The target was a C-type lectin-like protein, or one domain of it, from Neoheterodontei.

Target sequence: MTTFLLLFGLTLCVLKFPSSTHGQAAYSICLDGWLAFNGSCYLLAHGDVKLTFTGAEHFCRQHINSHLVHVNDALENAFIKDHLRNLKPNNWWMGITDEDIEGVWKWFDTDKVASFTDWQPNDHTHNNEDCAVFAVGDDFKWVDTYCTHNSYLYTPICETPSRSCEEELVVG

Starting binder: MSSTSDADGFTVRWHITELDDGDYRLQVFLIAQRGRGLNLEMSQDVPPVDEDTLRARADELQDAALALADAVLARRR

This is the structural model for those sequences.
């Protein structure tokens, strides 16, 4: 029986540093091939994978039921950009759209209005360009583009929640 | 401040970043070397403290990250 291992695993998951001024540690545990950051796992698809927005969202669903990346703050944005800079020049899909209300950009899966953005100046007001990419041409500033037009094919970045420490050590 | 080393089949990196509110974010990344089977990030925000204390905290976080990775990998076998 694994009762002792279960208790030991739970102890590892709640590690705190011995100081009243310390926060708890946060964890990201990801499969090999997925980048780990701040509670999420990220897959940068191979650069020769070129898809429409809809195709890219489907691609992510086929990879452990992930979604196109959501960018919630500047630290997450910088983390992603740092990795993209190390790859061959390419444009990358994110999971944002303004199809419902022009000019109101929402994360595709959650339908939440984006609170953080990193638009290239004056480049997200086009009526028919309802999707967006990290654009290599301006250090991965965000650029609006067509969601379904076959001339606008880009590489997905997929995101999924990290497995929790408890899920890895207790449930398996 | 940052460091890179190797341990237990991982490339180990840690970063210390000053946040807008003056706290520091300590981050440890375990990047799987060939065949190791997982990537792991562990982070903790700490209040303003001196450099020697930050380094000691980063070392503690690195040790915790390696222990967690070992436990996860042992469970998967």
């Amino acid at each position: 029986m694994t009762t002792f291992l279960l208790l030991f695993g739970l102890t590892l998951c709640v590690l705190k540093f011995p100081s009243s001024t310390h926060g708890q540690a946060a964890y990201s545990i990801c499969l090999d091939g997925w980048l780990a950051f701040n509670g999420s796992c990220y897959l940068l698809a191979h650069g020769d994978v070129k898809l429409t927005f809809t195709g890219a969202e489907h691609f992510c669903r086929q990879h452990i039921n992930s979604h196109l990346v959501h960018v919630n703050d500047a630290l997450e944005n910088a983390f992603i950009k740092d990795h993209l800079r190390n790859l061959k020049p390419n444009n990358w899909w994110m999971g944002i759209t303004d199809e419902d209300i022009e000019g109101v950009w929402k994360w595709f899966d959650t339908d939440k209005v984006a609170s953080f953005t990193d638009w290239q100046p004056n480049d997200h007001t086009h009526n028919n360009e309802d999707c967006a990419v990290f654009a290599v041409g301006d250090d991965f500033k965000w650029v609006d583009t067509y969601c379904t037009h076959n001339s606008y094919l880009y590489t997905p970045i997929c995101e999924t929640p990290s497995r929790s420490c408890e899920e890895e050590l207790v449930v398996g | 401040m940052s460091s890179t080393s190797d341990a237990d089949g991982f490339t180990v990196r840690w970063h210390i970043t000053e946040l807008d509110d003056g706290d520091y974010r300590l981050q440890v990344f375990l990047i799987a070397q060939r065949g190791r089977g997982l990537n792991l990030e562990m982070s903790q925000d700490v209040p303003p403290v001196d450099e020697d204390t930050l380094r000691a905290r980063a070392d503690e976080l690195q040790d915790a990250a390696l222990a967690l990775a070992d436990a996860v990998l042992a469970r998967r076998r």

Nothing was tested at the bench; all structures and effects on binding were computed.

The first mutant carried A71R, at a binder helix position where alanine had packed against target L169. Its predicted effect on binding was favorable, and it became the template, the best design so far and the base for further swaps. Arginine gave up L169 but lay against target L12 and hydrogen-bonded to its backbone, probably helped by its long reach.

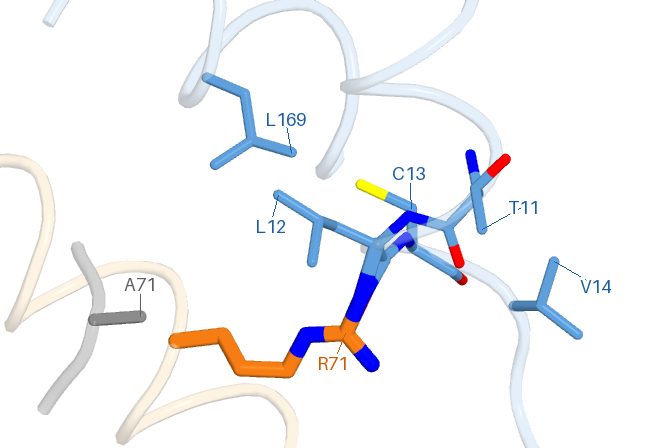
A71R near target L12, V14 and L169, with the old side chain gray, the new one orange and target residues blue. Dashes in these pictures mark polar contacts in a single prediction; the text counts only contacts that most of the models share.

Next came E41Q, in the binder's fourth strand. The glutamate had made backbone and side-chain hydrogen bonds to target S28, bonded to the N38 backbone, and packed on A36 and F37. With glutamine, the modelled hold on the target stayed about the same, and the template stood. Every contact survived, suggesting that the charge was dispensable.

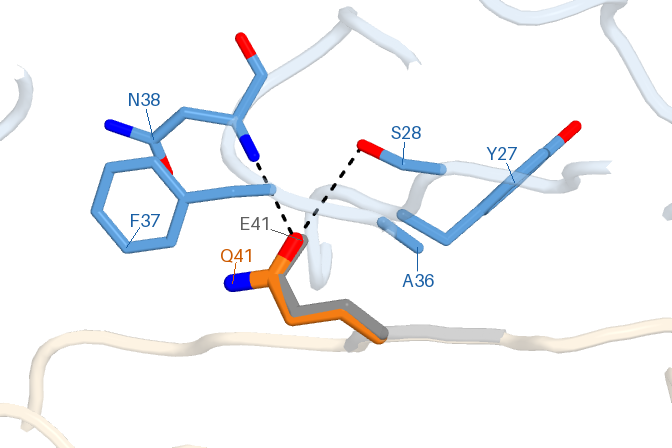
E41Q with target S28, A36, F37 and N38.

I31Y/E41Q repeated that swap and added one in the third strand, where isoleucine had made no lasting target contact. This mutant was predicted to bind more readily and became the template. Y31 packed on target L35 and hydrogen-bonded to H83, while Q41 kept the glutamate's contacts. Since E41Q alone was neutral, the gain likely came from tyrosine, whose ring and hydroxyl suit neighboring nonpolar and polar partners.

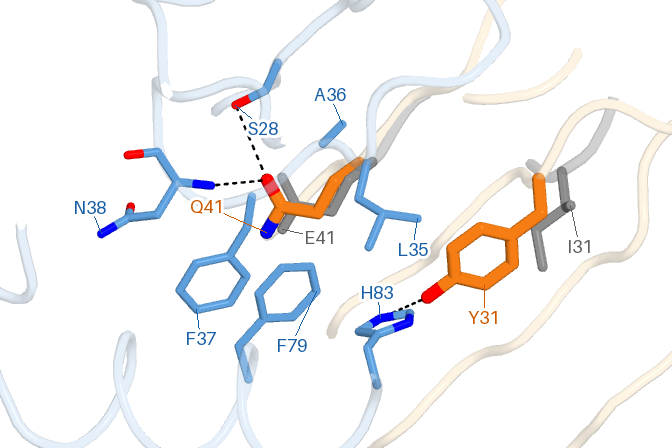
I31Y/E41Q with target S28, L35, F37 and H83.

G35M/D45T changed a loop glycine that grazed target D32 and a fourth-strand aspartate that grazed target G23. The computed consequence was weaker binding, so both swaps were dropped. M35 still only brushed D32, and T45 had no steady partner. These faint contacts did not explain the loss or single out either swap.

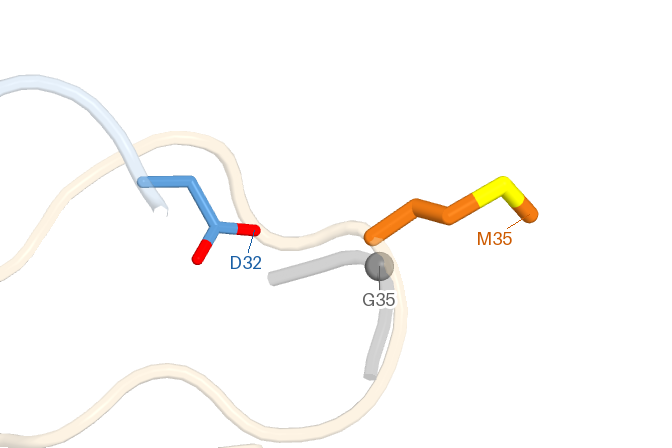
G35M beside target D32.

G37P replaced a loop glycine whose backbone hydrogen-bonded to that of target D32. Following this swap, the binder was expected to bind less tightly, and the template was kept. The bond vanished, leaving only glancing contact with target L31 and D32. Proline lacks an amide hydrogen and restricts the backbone, either of which could have broken the pairing.

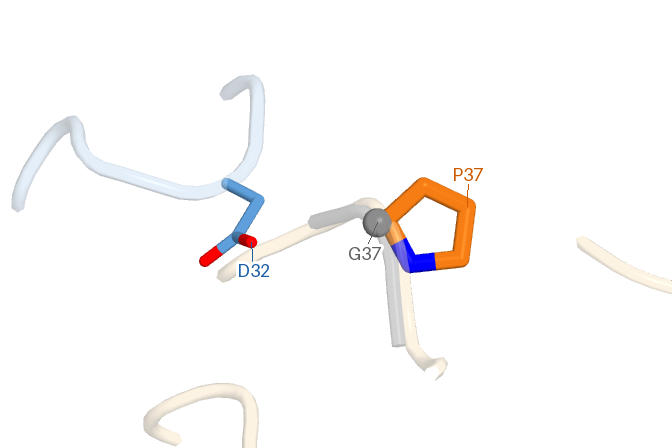
G37P beside target D32.

In S43Q/A64E, the strand serine had paired with the backbone of target A26, and the helix alanine had packed on target F17. Predicted recognition was about unchanged, and neither swap was adopted. Q43 kept the pairing and added a hydrogen bond to target N38, while E64 touched both L15 and F17. Other contacts came and went, including loss of the bond from binder G37 to target D32, so gains and losses may have cancelled.

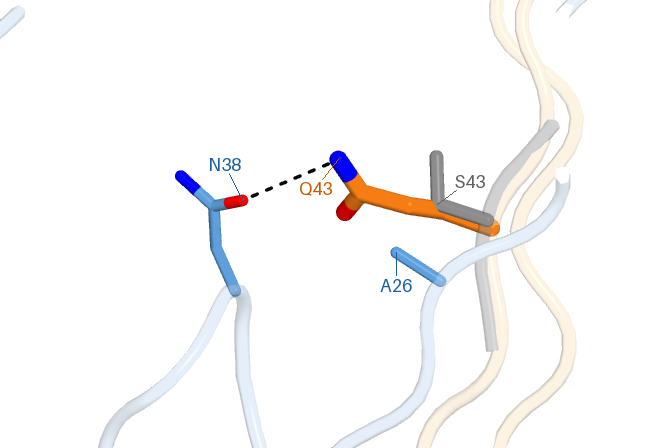
S43Q with target A26 and N38.

M42Y/R71L altered a strand methionine nestled against target L15, A25 and Y27, along with the arginine that bonded to the backbone at target L12 and V14. The predicted effect was strongly unfavorable, and the mutant was discarded. Y42 retained A25 and Y27 but traded L15 for F17 and A26. L71, whose side chain cannot hydrogen-bond, lay on target L5 instead. Losing the arginine's bonds or fitting in a rigid ring could each have hurt.

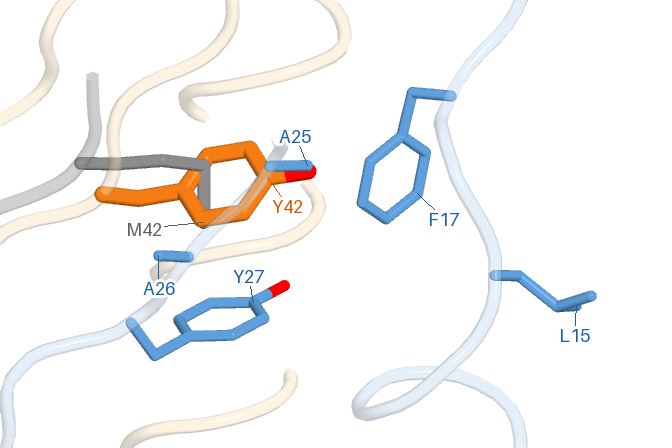
M42Y among target L15, F17, A25, A26 and Y27.

L38I changed a fourth-strand leucine that only skimmed target I29 through D32. With isoleucine present, the modelled grip held about steady, so the template stayed. I38 packed on target I29, while binder N39 lost its packing on target W34, perhaps an even trade.

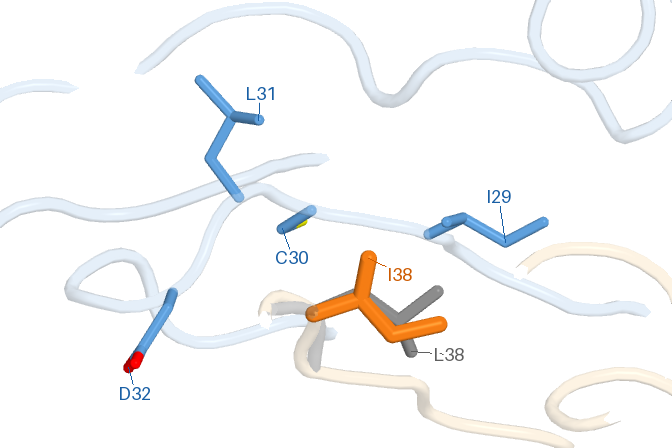
L38I beside target I29, C30, L31 and D32.

R36W/L38K replaced the same leucine and a loop arginine that had just brushed target D32. This binder was predicted to bind less readily and was set aside. W36 remained marginal, whereas K38 packed on target C30, L31 and E168 and formed a salt bridge with E168. Binder R76 lost its own bridge to E168, so lysine may merely have taken over a partner. Either swap could have caused the decline.

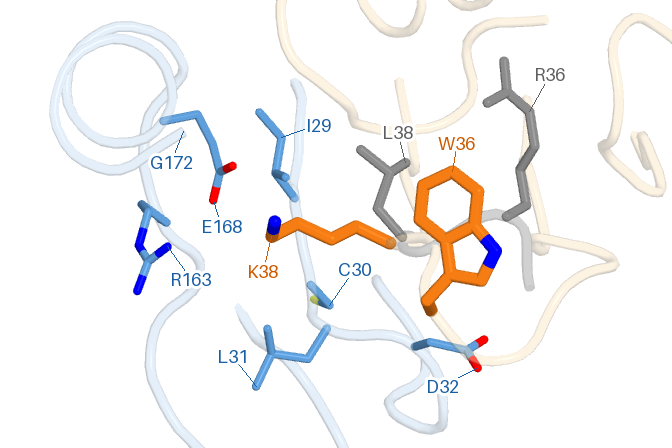
R36W/L38K with target C30, L31, D32 and E168.

R36L then changed that lightly touching arginine alone. The result was much weaker predicted binding, and arginine stayed. Leucine made no steady target contact, and losses appeared elsewhere, including the bond from binder Y31 to target H83. Arginine may have supported the loop's shape or complemented the charge of target D32, but its direct contacts did not explain so large a drop.

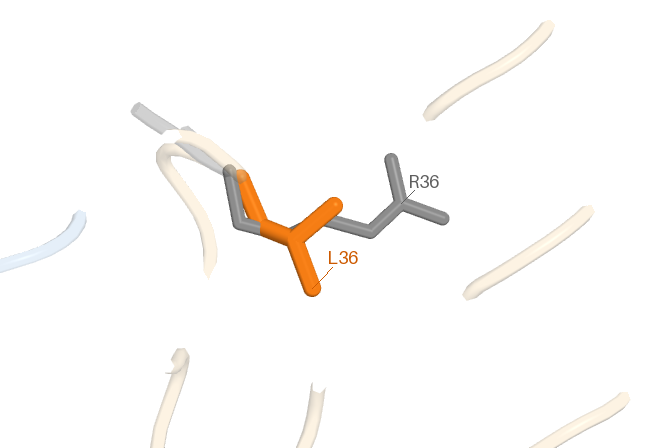
R36L, with no target residue near enough to be drawn.

T17V/L38I combined a swap in the second strand, where threonine had no steady target contact, with another change to the leucine skimming target I29 through D32. The pair was expected to bind more tightly and became the template. V17 just reached target L75, and I38 again packed on I29. Because L38I alone was neutral, valine probably mattered, by itself or with isoleucine. Exchanging a hydroxyl for a methyl may suit the neighborhood of L75, though the contact was faint.

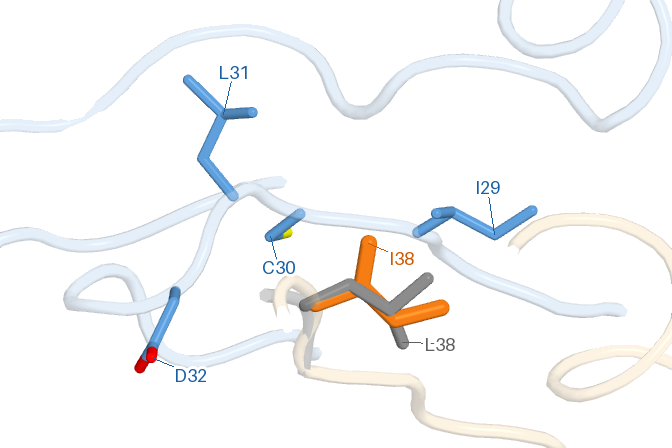
L38I with target I29, C30, L31 and D32.

R76M replaced a helix arginine that by then only grazed target L31 and E168. Modelled recognition remained intact, and the swap was not kept. Methionine brushed L31 alone, while binder Q41 lost its side-chain bond to target S28. The charge at position 76 seemed to matter little in this template.

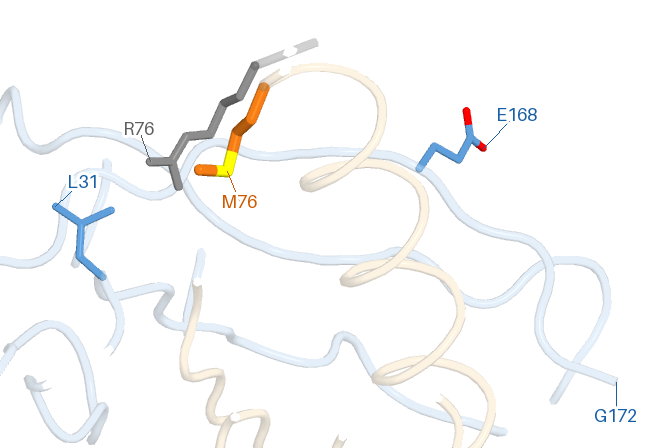
R76M near target L31, E168 and G172.

R36L/N39S changed the loop arginine, now without a steady target contact, and a fourth-strand asparagine that paired with the backbone of target C30 and bonded to that of W34. The pair's predicted effect was unfavorable, leaving the template in place. S39 kept both bonds and L36 grazed target D32, but binder Q41 lost its side-chain bond to target S28. R36L had already fared badly alone and may have contributed again.

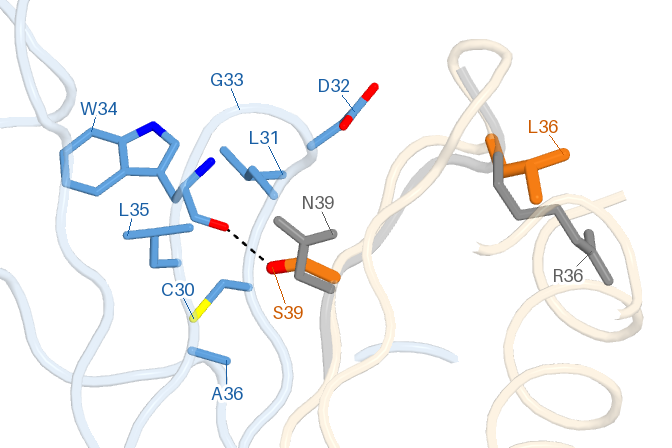
R36L/N39S with target C30, D32 and W34.

Q27M/N39S joined the same asparagine swap to one at a third-strand glutamine that lightly touched target F37. With both present, the computed hold loosened, and neither was retained. M27 came no further into contact with F37, and S39 kept the asparagine's bonds, though the Q41 side chain again let go of target S28. The two swaps' effects could not be separated here.

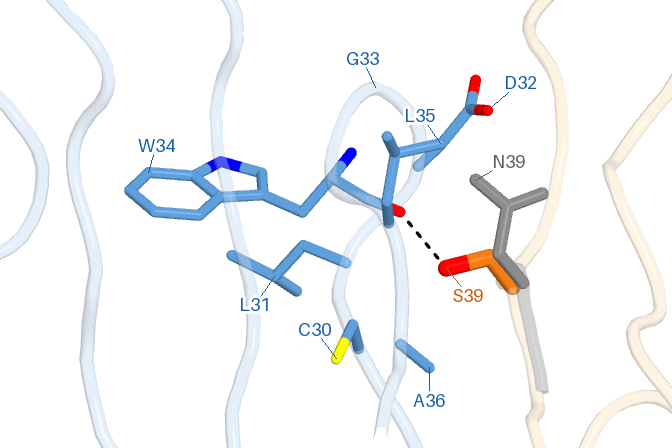
N39S with target C30 and W34.

N39S by itself changed only the asparagine bonded to target C30 and W34. This mutant was predicted to bind less readily, and the template stood. Serine preserved those bonds, but binder R71 stopped packing on target L12 and Q41 lost its side-chain bond to target S28. Every N39S mutant lost the latter, hinting that asparagine helped position the strand. Yet R76M lost it without penalty, so it was an incomplete explanation.

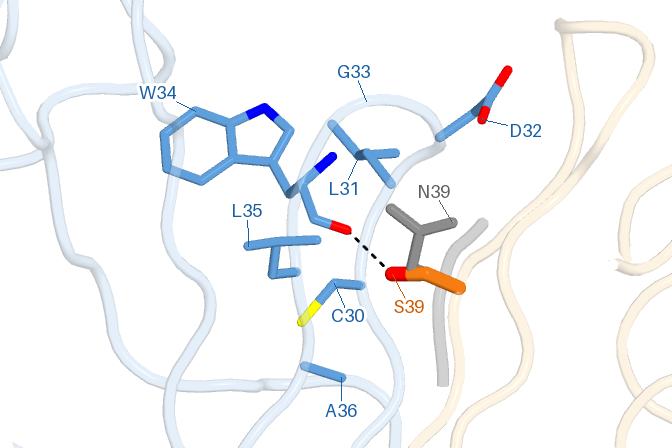
N39S alone, near target C30, W34 and L35.

The best design overall carried T17V/I31Y/L38I/E41Q/A71R. It was predicted to bind far better than the start, with a confidently modelled interface.

Final binder: MSSTSDADGFTVRWHIVELDDGDYRLQVFLYAQRGRGINLQMSQDVPPVDEDTLRARADELQDAALALADRVLARRR

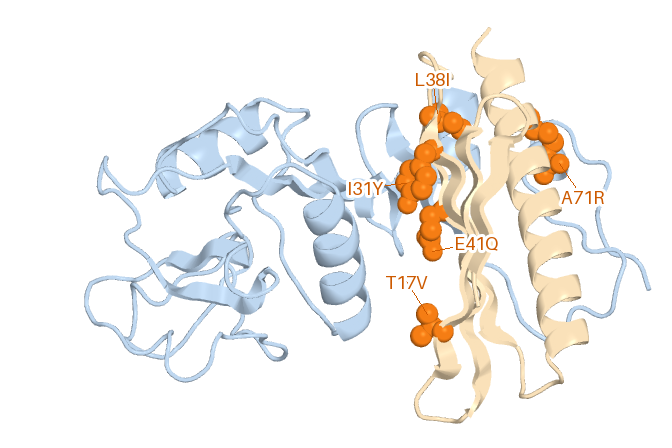
The final complex, with the target pale blue, the binder pale orange and side chains differing from the start as orange spheres.

The predictions favored a binder that paired its backbone at G37, N39, Q41 and S43 with target D32, C30, S28 and A26. Position 39 did better with asparagine than serine, while 41 accepted glutamate or glutamine. Nonpolar side chains accompanied this pairing: binder I38 and L40 on target I29, M42 on L15, A25 and Y27, and F29 on F37 and F79. From the binder helix, L61 and A64 covered target F17, and L68 met L15, Y27 and C165.

The models also favored tyrosine at 31 for target L35 and H83, a long hydrogen-bond donor such as arginine at 71 for the backbone at target L12 and V14, and probably valine at 17 alongside I38. They argued against proline at 37 and against leucine in place of R36, despite how little that arginine touched. M42Y/R71L, G35M/D45T and R36W/L38K were disfavored as pairs, with the individual blame unresolved.